Substitutions in a nanobody against a DUF3887 domain-containing protein

The target, a DUF3887 domain-containing protein from Synechococcus elongatus: MQTNTGQFRLRLLFNQQEQVVGYDLPDFVEPPEAVARNFVQALPKNQSLKARALLSPLLKTELFPQQVEQRWTTLQQRTGPFQQIVNVRNAGTEAGITLLLVEVRFRNADDSLFISLDGDNRITNVDFPENPRPN

The starting nanobody, numbered sequentially along the chain: QVQLVESGGGLVQAGGSLRLSCTASGYTLSNNYNAWYRQAPGKERELVAAIIGPGKTFYADSVKGRFTISRDNTKNTVSLQMDSLKPEDTAVYYCNAIDRKPLLLTSRHFWGQGTQVTVSS

Structure prediction before any mutation:
């Protein structure tokens, strides 16, 4: 079942008598570009729960989300506030890691964030520019 | 200190070819993100082509099939071969290199000074 921009997977669980005993609640299976776009769009809206839900389980600890928020805040001290996503480009998958480039326009700068996804399209890393390019 | 120096720009007739080169000093380009951007007067800067990691490439739709990005790690150079040039390709072309530091959640971004490409009709 598909909704809006994603795909829906449902998995039934069976006991040894082949009777349905449950199901995994489905995750939306979104394209990598949509995952990266949704993550970056959540940052300026202070939607930490929504952004955190896109992270891989290993990164949902409080430490990594705090680092992401800290880097985002620090970036905007130099770029001014986020204005829009200009483009999202999929650079391909190597060794199970998909790399996305998200081009972002800020009031005083344009630059790209790198977002790494695992095989389930969950975020495993984000790279913020240290010296963003003034526009 | 890191410097990116572009060369190979100039004036060319429509249908012609140019080869841009970007040589890095103080920084090794291999296995990193390298790209060419362009900006025409009155227009926003746009990505033209990129080469990532060991050699994955991608191109803007407007240049696919006409432009080829390549990297020579022994010469520390990224090149853009531009064939079948059109007047709308006229722009300043900028070399971009990005050094990712994933453990720090940062990247260092370097830009060249730009080289002018002018395609006459």
């Amino acid at each position: 079942m598909q909704t809006n921009t994603g795909q829906f997977r449902l998995r039934l669980l069976f006991n040894q008598q082949e009777q349905v005993v449950g199901y995994d609640l489905p995750d939306f299976v979104e394209p990598p570009e949509a995952v990266a776009r949704n993550f970056v769009q959540a940052l300026p809206k202070n939607q930490s729960l929504k952004a955190r839900a896109l992270l891989s389980p290993l990164l949902k600890t409080e430490l990594f989300p705090q680092q992401v928020e800290q880097r985002w805040t620090t970036l905007q001290q130099r770029t001014g506030p986020f204005q829009q996503i200009v483009n999202v480009r999929n650079a391909g998958t190597e060794a199970g890691i998909t790399l996305l480039l998200v081009e972002v326009r800020f009031r005083n700068a344009d630059d790209s964030l790198f977002i790494s996804l695992d095989g389930d399209n969950r975020i495993t890393n984000v790279d913020f520019p240290e010296n963003p390019r003034p526009n | 200190q890191v410097q990116l120096v572009e060369s190979g720009g100039g004036l060319v007739q429509a249908g012609g070819s140019l080869r841009l080169s970007c040589t890095a000093s103080g920084y090794t380009l291999s296995n990193n993100y390298n790209a060419w951007y362009r900006q025409a007067p009155g227009k926003e800067r746009e990505l033209v082509a990129a080469i990532i990691g060991p050699g994955k490439t991608f191109y803007a739709d407007s240049v696919k099939g006409r432009f080829t990005i390549s990297r020579d790690n022994t010469k520390n150079t990224v090149s853009l071969q531009m064939d079948s040039l059109k007047p709308e390709d006229t722009a300043v072309y900028y070399c971009n290199a990005i050094d990712r530091k994933p453990l720090l959640l940062t990247s260092r971004h370097f830009w060249g000074q730009g080289t002018q490409v002018t395609v006459s009709s």

All structures and binding outcomes here were predicted, and none was measured.

The first round made L103R+H109R in the binder's CDR3. L103 had no stable contact, while H109 hydrogen-bonded to target D111 and lay against P129. The model judged the variant more likely to bind, and it became the parent sequence. R103 only grazed target Q67, but R109 formed salt bridges with D111 and D127, hydrogen-bonded to nearby backbone and rested on F114 and P129. A long, positive side chain probably suited this acidic patch, although neither substitution was tested alone.

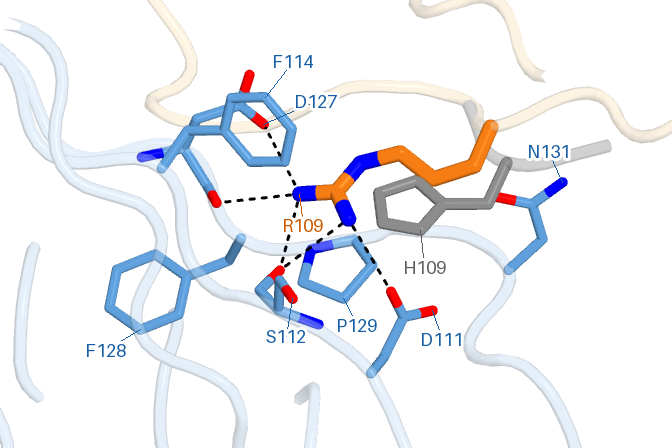
H109R near target D111, F114, D127 and P129, with the old side chain gray, the new one orange and target residues blue. Each close-up shows one of several predicted models, with close polar atoms joined by dashes; the text goes by what most predictions agree on, which may be fewer bonds.

Round two tried L105Y+R109Y. The binder's L105 had nestled against target L63 and Q67 and paired its backbone with F128, and R109 had bridged D111 and D127. By the model, binding became far less likely. Y105 kept the backbone pairing and reached target L59, E62 and R71, while Y109 still touched P129 but had no charge to offer the aspartates. The lost salt bridges may have outweighed the new contacts.

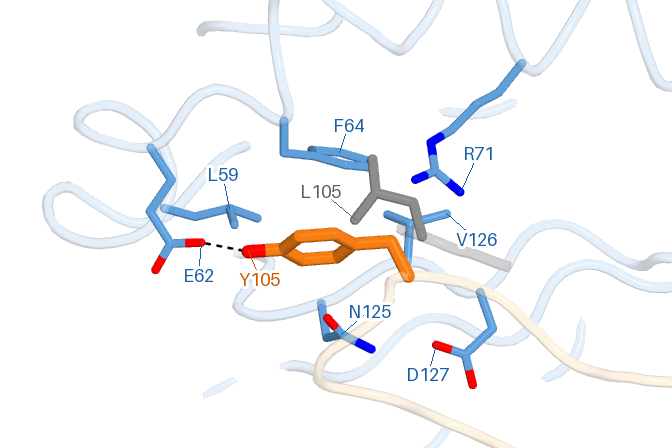
L105Y with target L59, E62 and R71.

Next, R108E+R109Y replaced neighboring CDR3 arginines, the first lying against target E130 and the second paired with D111 and D127. This variant was much less likely to bind in the prediction, which gave it no reliable placement. There were thus no new contacts to interpret, but removing positive charge and adding a carboxylate plausibly worked against such an acidic surface.

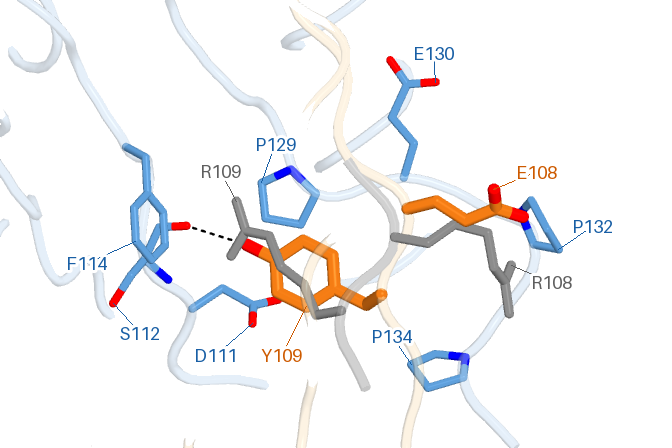
R108E+R109Y with target D111, F114, P129 and E130.

Round four made R100N+L104F, also in CDR3. R100 had formed a salt bridge with target D127, and L104 had bonded to the helix residue R71 through its backbone. The modelled likelihood of binding fell sharply. F104 kept the backbone bond without gaining any packing, and the shorter, neutral N100 scarcely reached D127. Losing charge there was one possible cause, and accommodating the phenylalanine ring was another.

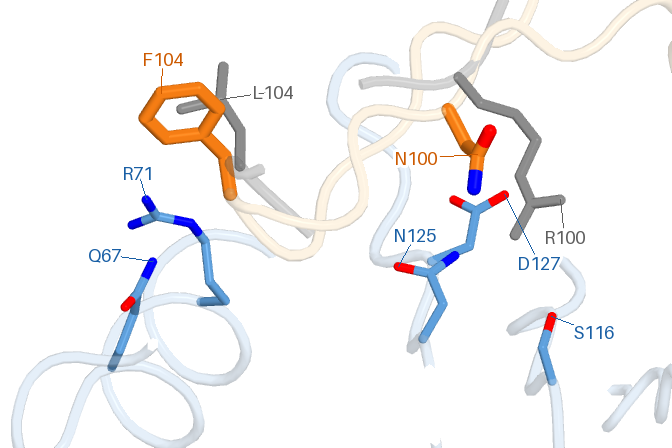
R100N+L104F with target Q67, R71 and D127.

In round five, L105E+S107L changed the CDR3 stretch that ran along a target strand. L105 had touched target L63 and Q67, S107 had hydrogen-bonded to D127, and their backbones had paired with the target at F128 and E130. The model found the result far less likely to bind. The nanobody docked differently, with the backbone of E105 bonded to target R89 and L107 against R89, A91 and L101. Putting a charge in place of a packed leucine while removing the serine hydroxyl may have undone the original pairing.

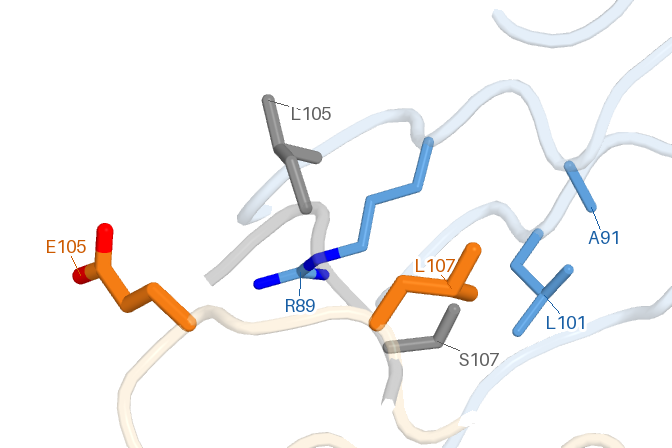
L105E+S107L, with the two binders superimposed, near target R89, A91 and L101.

Round six introduced R100E+R108H, where the binder's arginines had met target D127 and E130, respectively. Binding was predicted to be much less likely, and the model settled on no dependable arrangement. A glutamate would be expected to repel D127, and a mostly neutral histidine would complement E130 less well than arginine did.

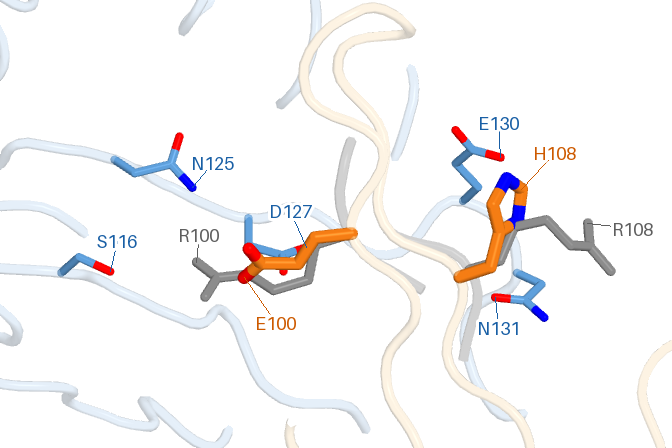
R100E+R108H overlaid on the parent complex, with target D127 and E130.

Then came L104V+R109F, at the leucine whose backbone bonded to target R71 and the arginine that bridged D111 and D127. The variant came out far less likely to bind, by the model. The nanobody shifted, V104 lost the bond to R71, and framework residue E44 lost its salt bridge with target R105. F109 lay against target F114, D127 and P129, which suggested that packing alone could not replace the arginine's charge and hydrogen bonds, though the valine may have contributed.

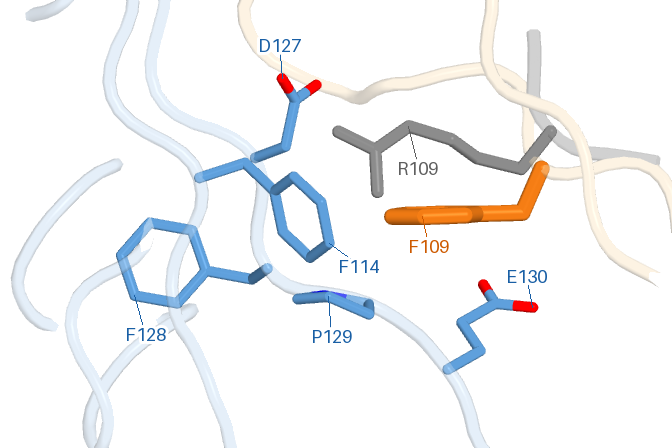
R109F, with the two binders superimposed, near target F114, D127 and P129.

Round eight combined R100N+R109P. Both binder arginines had paired with target D127, and R109 also with D111. The model rated binding far less likely and could not place the nanobody with confidence. Neither replacement could form a salt bridge, and proline, with its constrained backbone and no amide hydrogen, may also have distorted CDR3.

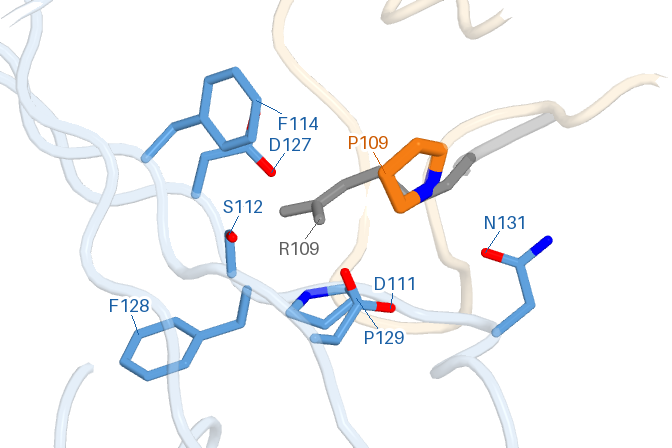
R109P overlaid on the parent complex, with target D111, D127 and N131.

Round nine moved to CDR1 and CDR2 with Y33N+I52L. The binder's Y33 had rested on target L101 and F114, and I52 on L99. By the model, the variant was about as likely to bind as the parent sequence, which was retained. L52 still touched L99, as might be expected of a similar hydrophobic side chain, while N33 made no lasting contact. The tyrosine's packing seemed dispensable, at least alongside L52.

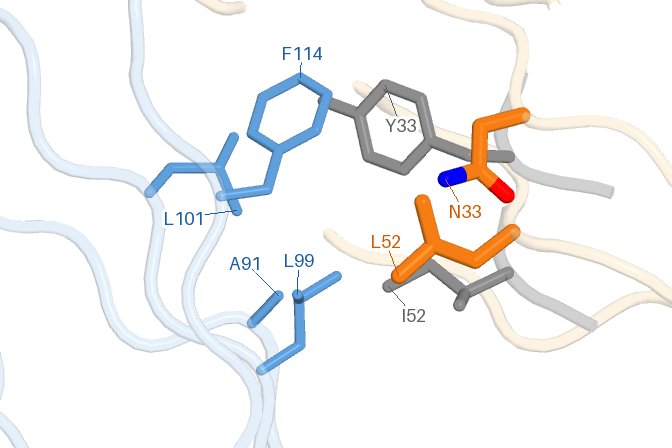
Y33N+I52L with target A91, L99, L101 and F114.

Round ten tested L29F+F58W. In CDR1, L29 had no persistent contact, and in CDR2, F58 lay on target A91. This pair was more likely to bind according to the model and was carried forward. F29 also stayed off the target, while W58 kept A91 and added a hydrogen bond to the backbone of N90. Tryptophan can both cover a strand and donate a hydrogen bond, which might explain the gain, but an indirect effect of F29 could not be excluded.

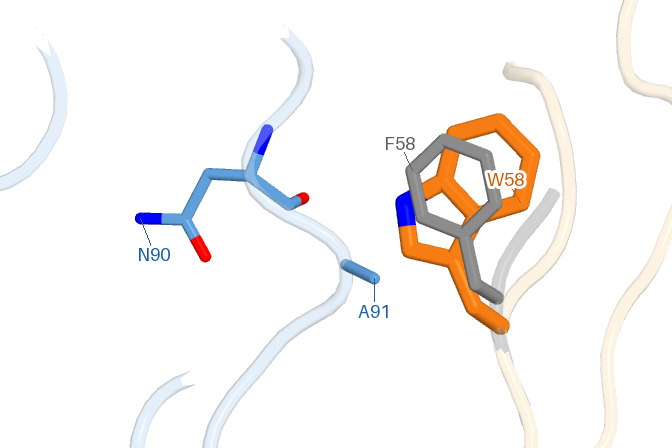
F58W with target N90 and A91.

Round eleven made I52F+K56L in CDR2. I52 had touched target A91, G92 and L99, and K56 had lain against E94. The predicted chance of binding rose, and this became the new parent sequence. F52 extended over target A91, L99, L101 and F114, while L56 covered G92 through E94 as well as L99. Together they probably buried this largely nonpolar strand surface more fully. The gain came even though binder R100 lost its salt bridge with target D127.

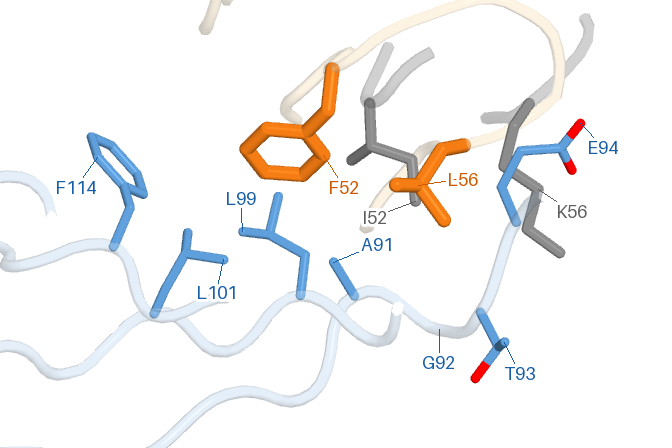
I52F+K56L with target A91, G92, T93, E94, L99, L101 and F114.

In round twelve, L56I+R109Y altered the binder leucine covering target G92 through E94 and L99, along with the arginine bridging D111 and D127. The model made binding far less likely, with no trustworthy placement. Isoleucine branches closer to the backbone and may have fitted less well, but the lost arginine was the stronger suspect, since every variant with Y109 had fared badly.

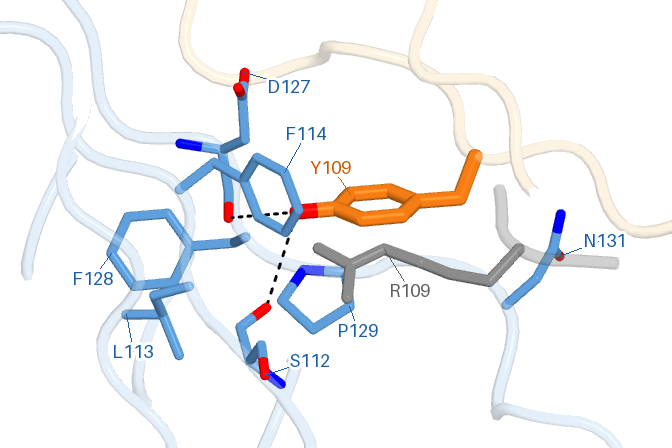
R109Y with target F114, D127 and P129.

Round thirteen paired G55K in CDR2 with R100I in CDR3. G55 had only brushed target E94, and R100 now only brushed D127. The outcome was a large drop in the modelled likelihood of binding. K55 bonded to E94 through its backbone, I100 lay against D127, and binder P102 lost its backbone bond to target N125. These contacts did not clearly explain so large a drop. Glycine's flexibility may have mattered, or R100's charge may have helped even without a salt bridge.

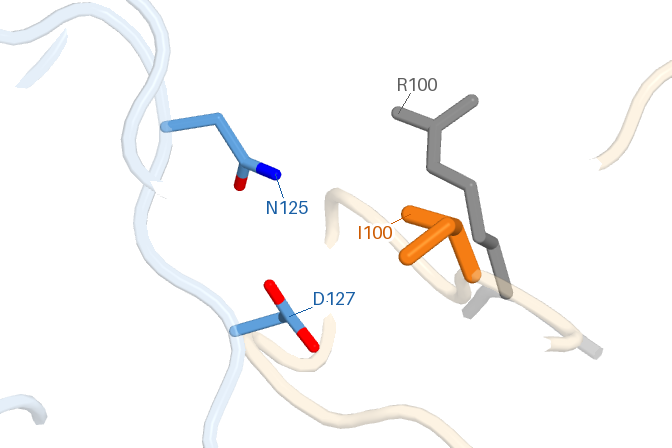
R100I with target N125 and D127.

Round fourteen tried W58D+K101Y. The binder's W58 had covered target R89 and A91, and its K101 had formed a salt bridge with E130. Binding again became much less likely, by the model. D58 gained a salt bridge with R89, but Y101 only skimmed D127, and framework residue L47 lost contact with R89. The new charge pair apparently could not make up for losing both the broad ring and the bridge to E130.

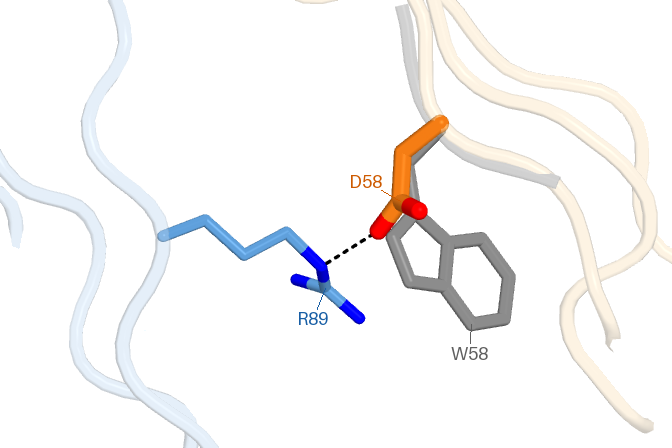
W58D, with the two binders superimposed, beside target R89.

Round fifteen brought P54I+L105V. In CDR2, P54 had been at the fringe of target E94, while in CDR3, L105 had fitted against L63, Q67 and R71 and paired with F128. The variant was predicted to be far less likely to bind, and its position on the target was uncertain. Valine may have been too short to fill the leucine's place, or CDR2 may have needed the proline for its shape.

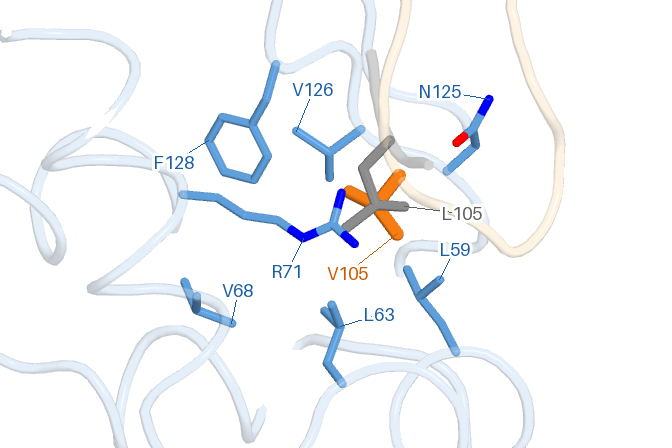
L105V with target L63, R71 and F128.

Round sixteen made F52H+L105Y. The binder's F52 had spanned target A91, L99, L101 and F114, and L105 had sat against L63, Q67 and R71. The model considered this variant less likely to bind. H52 retained only L99, and nearby binder residue L56 lost E94 and L99. Y105 kept its backbone pairing and hydrogen-bonded to target E62. The smaller, more polar histidine probably covered the hydrophobic patch poorly, though the tyrosine may have shared the cost.

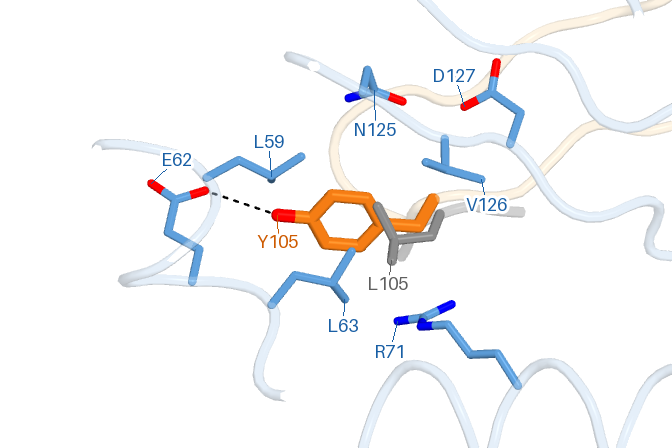
L105Y with target L59, E62, L63 and R71.

The best design overall came from round eleven and carried L29F+I52F+K56L+F58W+L103R+H109R. By the model, it was far more likely to bind than the starting nanobody, and its interface was predicted with confidence.

Its sequence: QVQLVESGGGLVQAGGSLRLSCTASGYTFSNNYNAWYRQAPGKERELVAAIFGPGLTWYADSVKGRFTISRDNTKNTVSLQMDSLKPEDTAVYYCNAIDRKPRLLTSRRFWGQGTQVTVSS

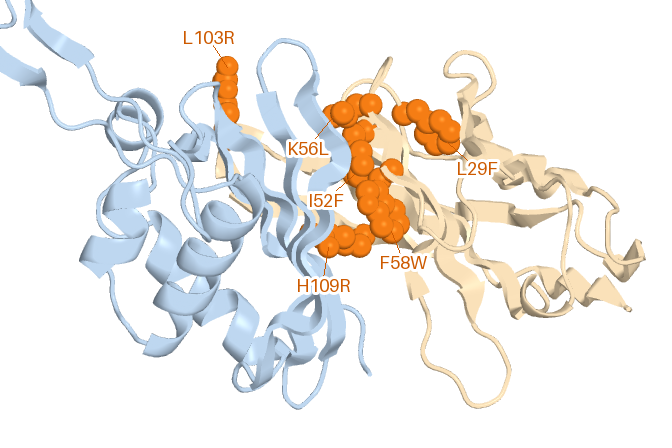
The whole final complex, with the target pale blue, the binder pale orange and side chains that differ from the start as orange spheres.

The predictions favored a CDR3 with positive charge facing the target's acidic residues: R109 at D111 and D127, K101 and R108 at E130, and R100 near D127. They also favored keeping binder residues 105 to 107 along target F128 to E130, with leucine at 105 against L63, Q67 and R71, and serine at 107 bonded to D127. In CDR2, they favored broad hydrophobic side chains, with F52, L56 and W58 covering the target strands around R89 to E94, L99, L101 and F114.

The predictions argued against neutral or acidic replacements for those CDR3 charges, especially at 109, against other side chains tried at 104 and 105, and against smaller polar residues at 52 or 58. Because substitutions always came in pairs, these preferences were better supported as patterns than as effects of single residues.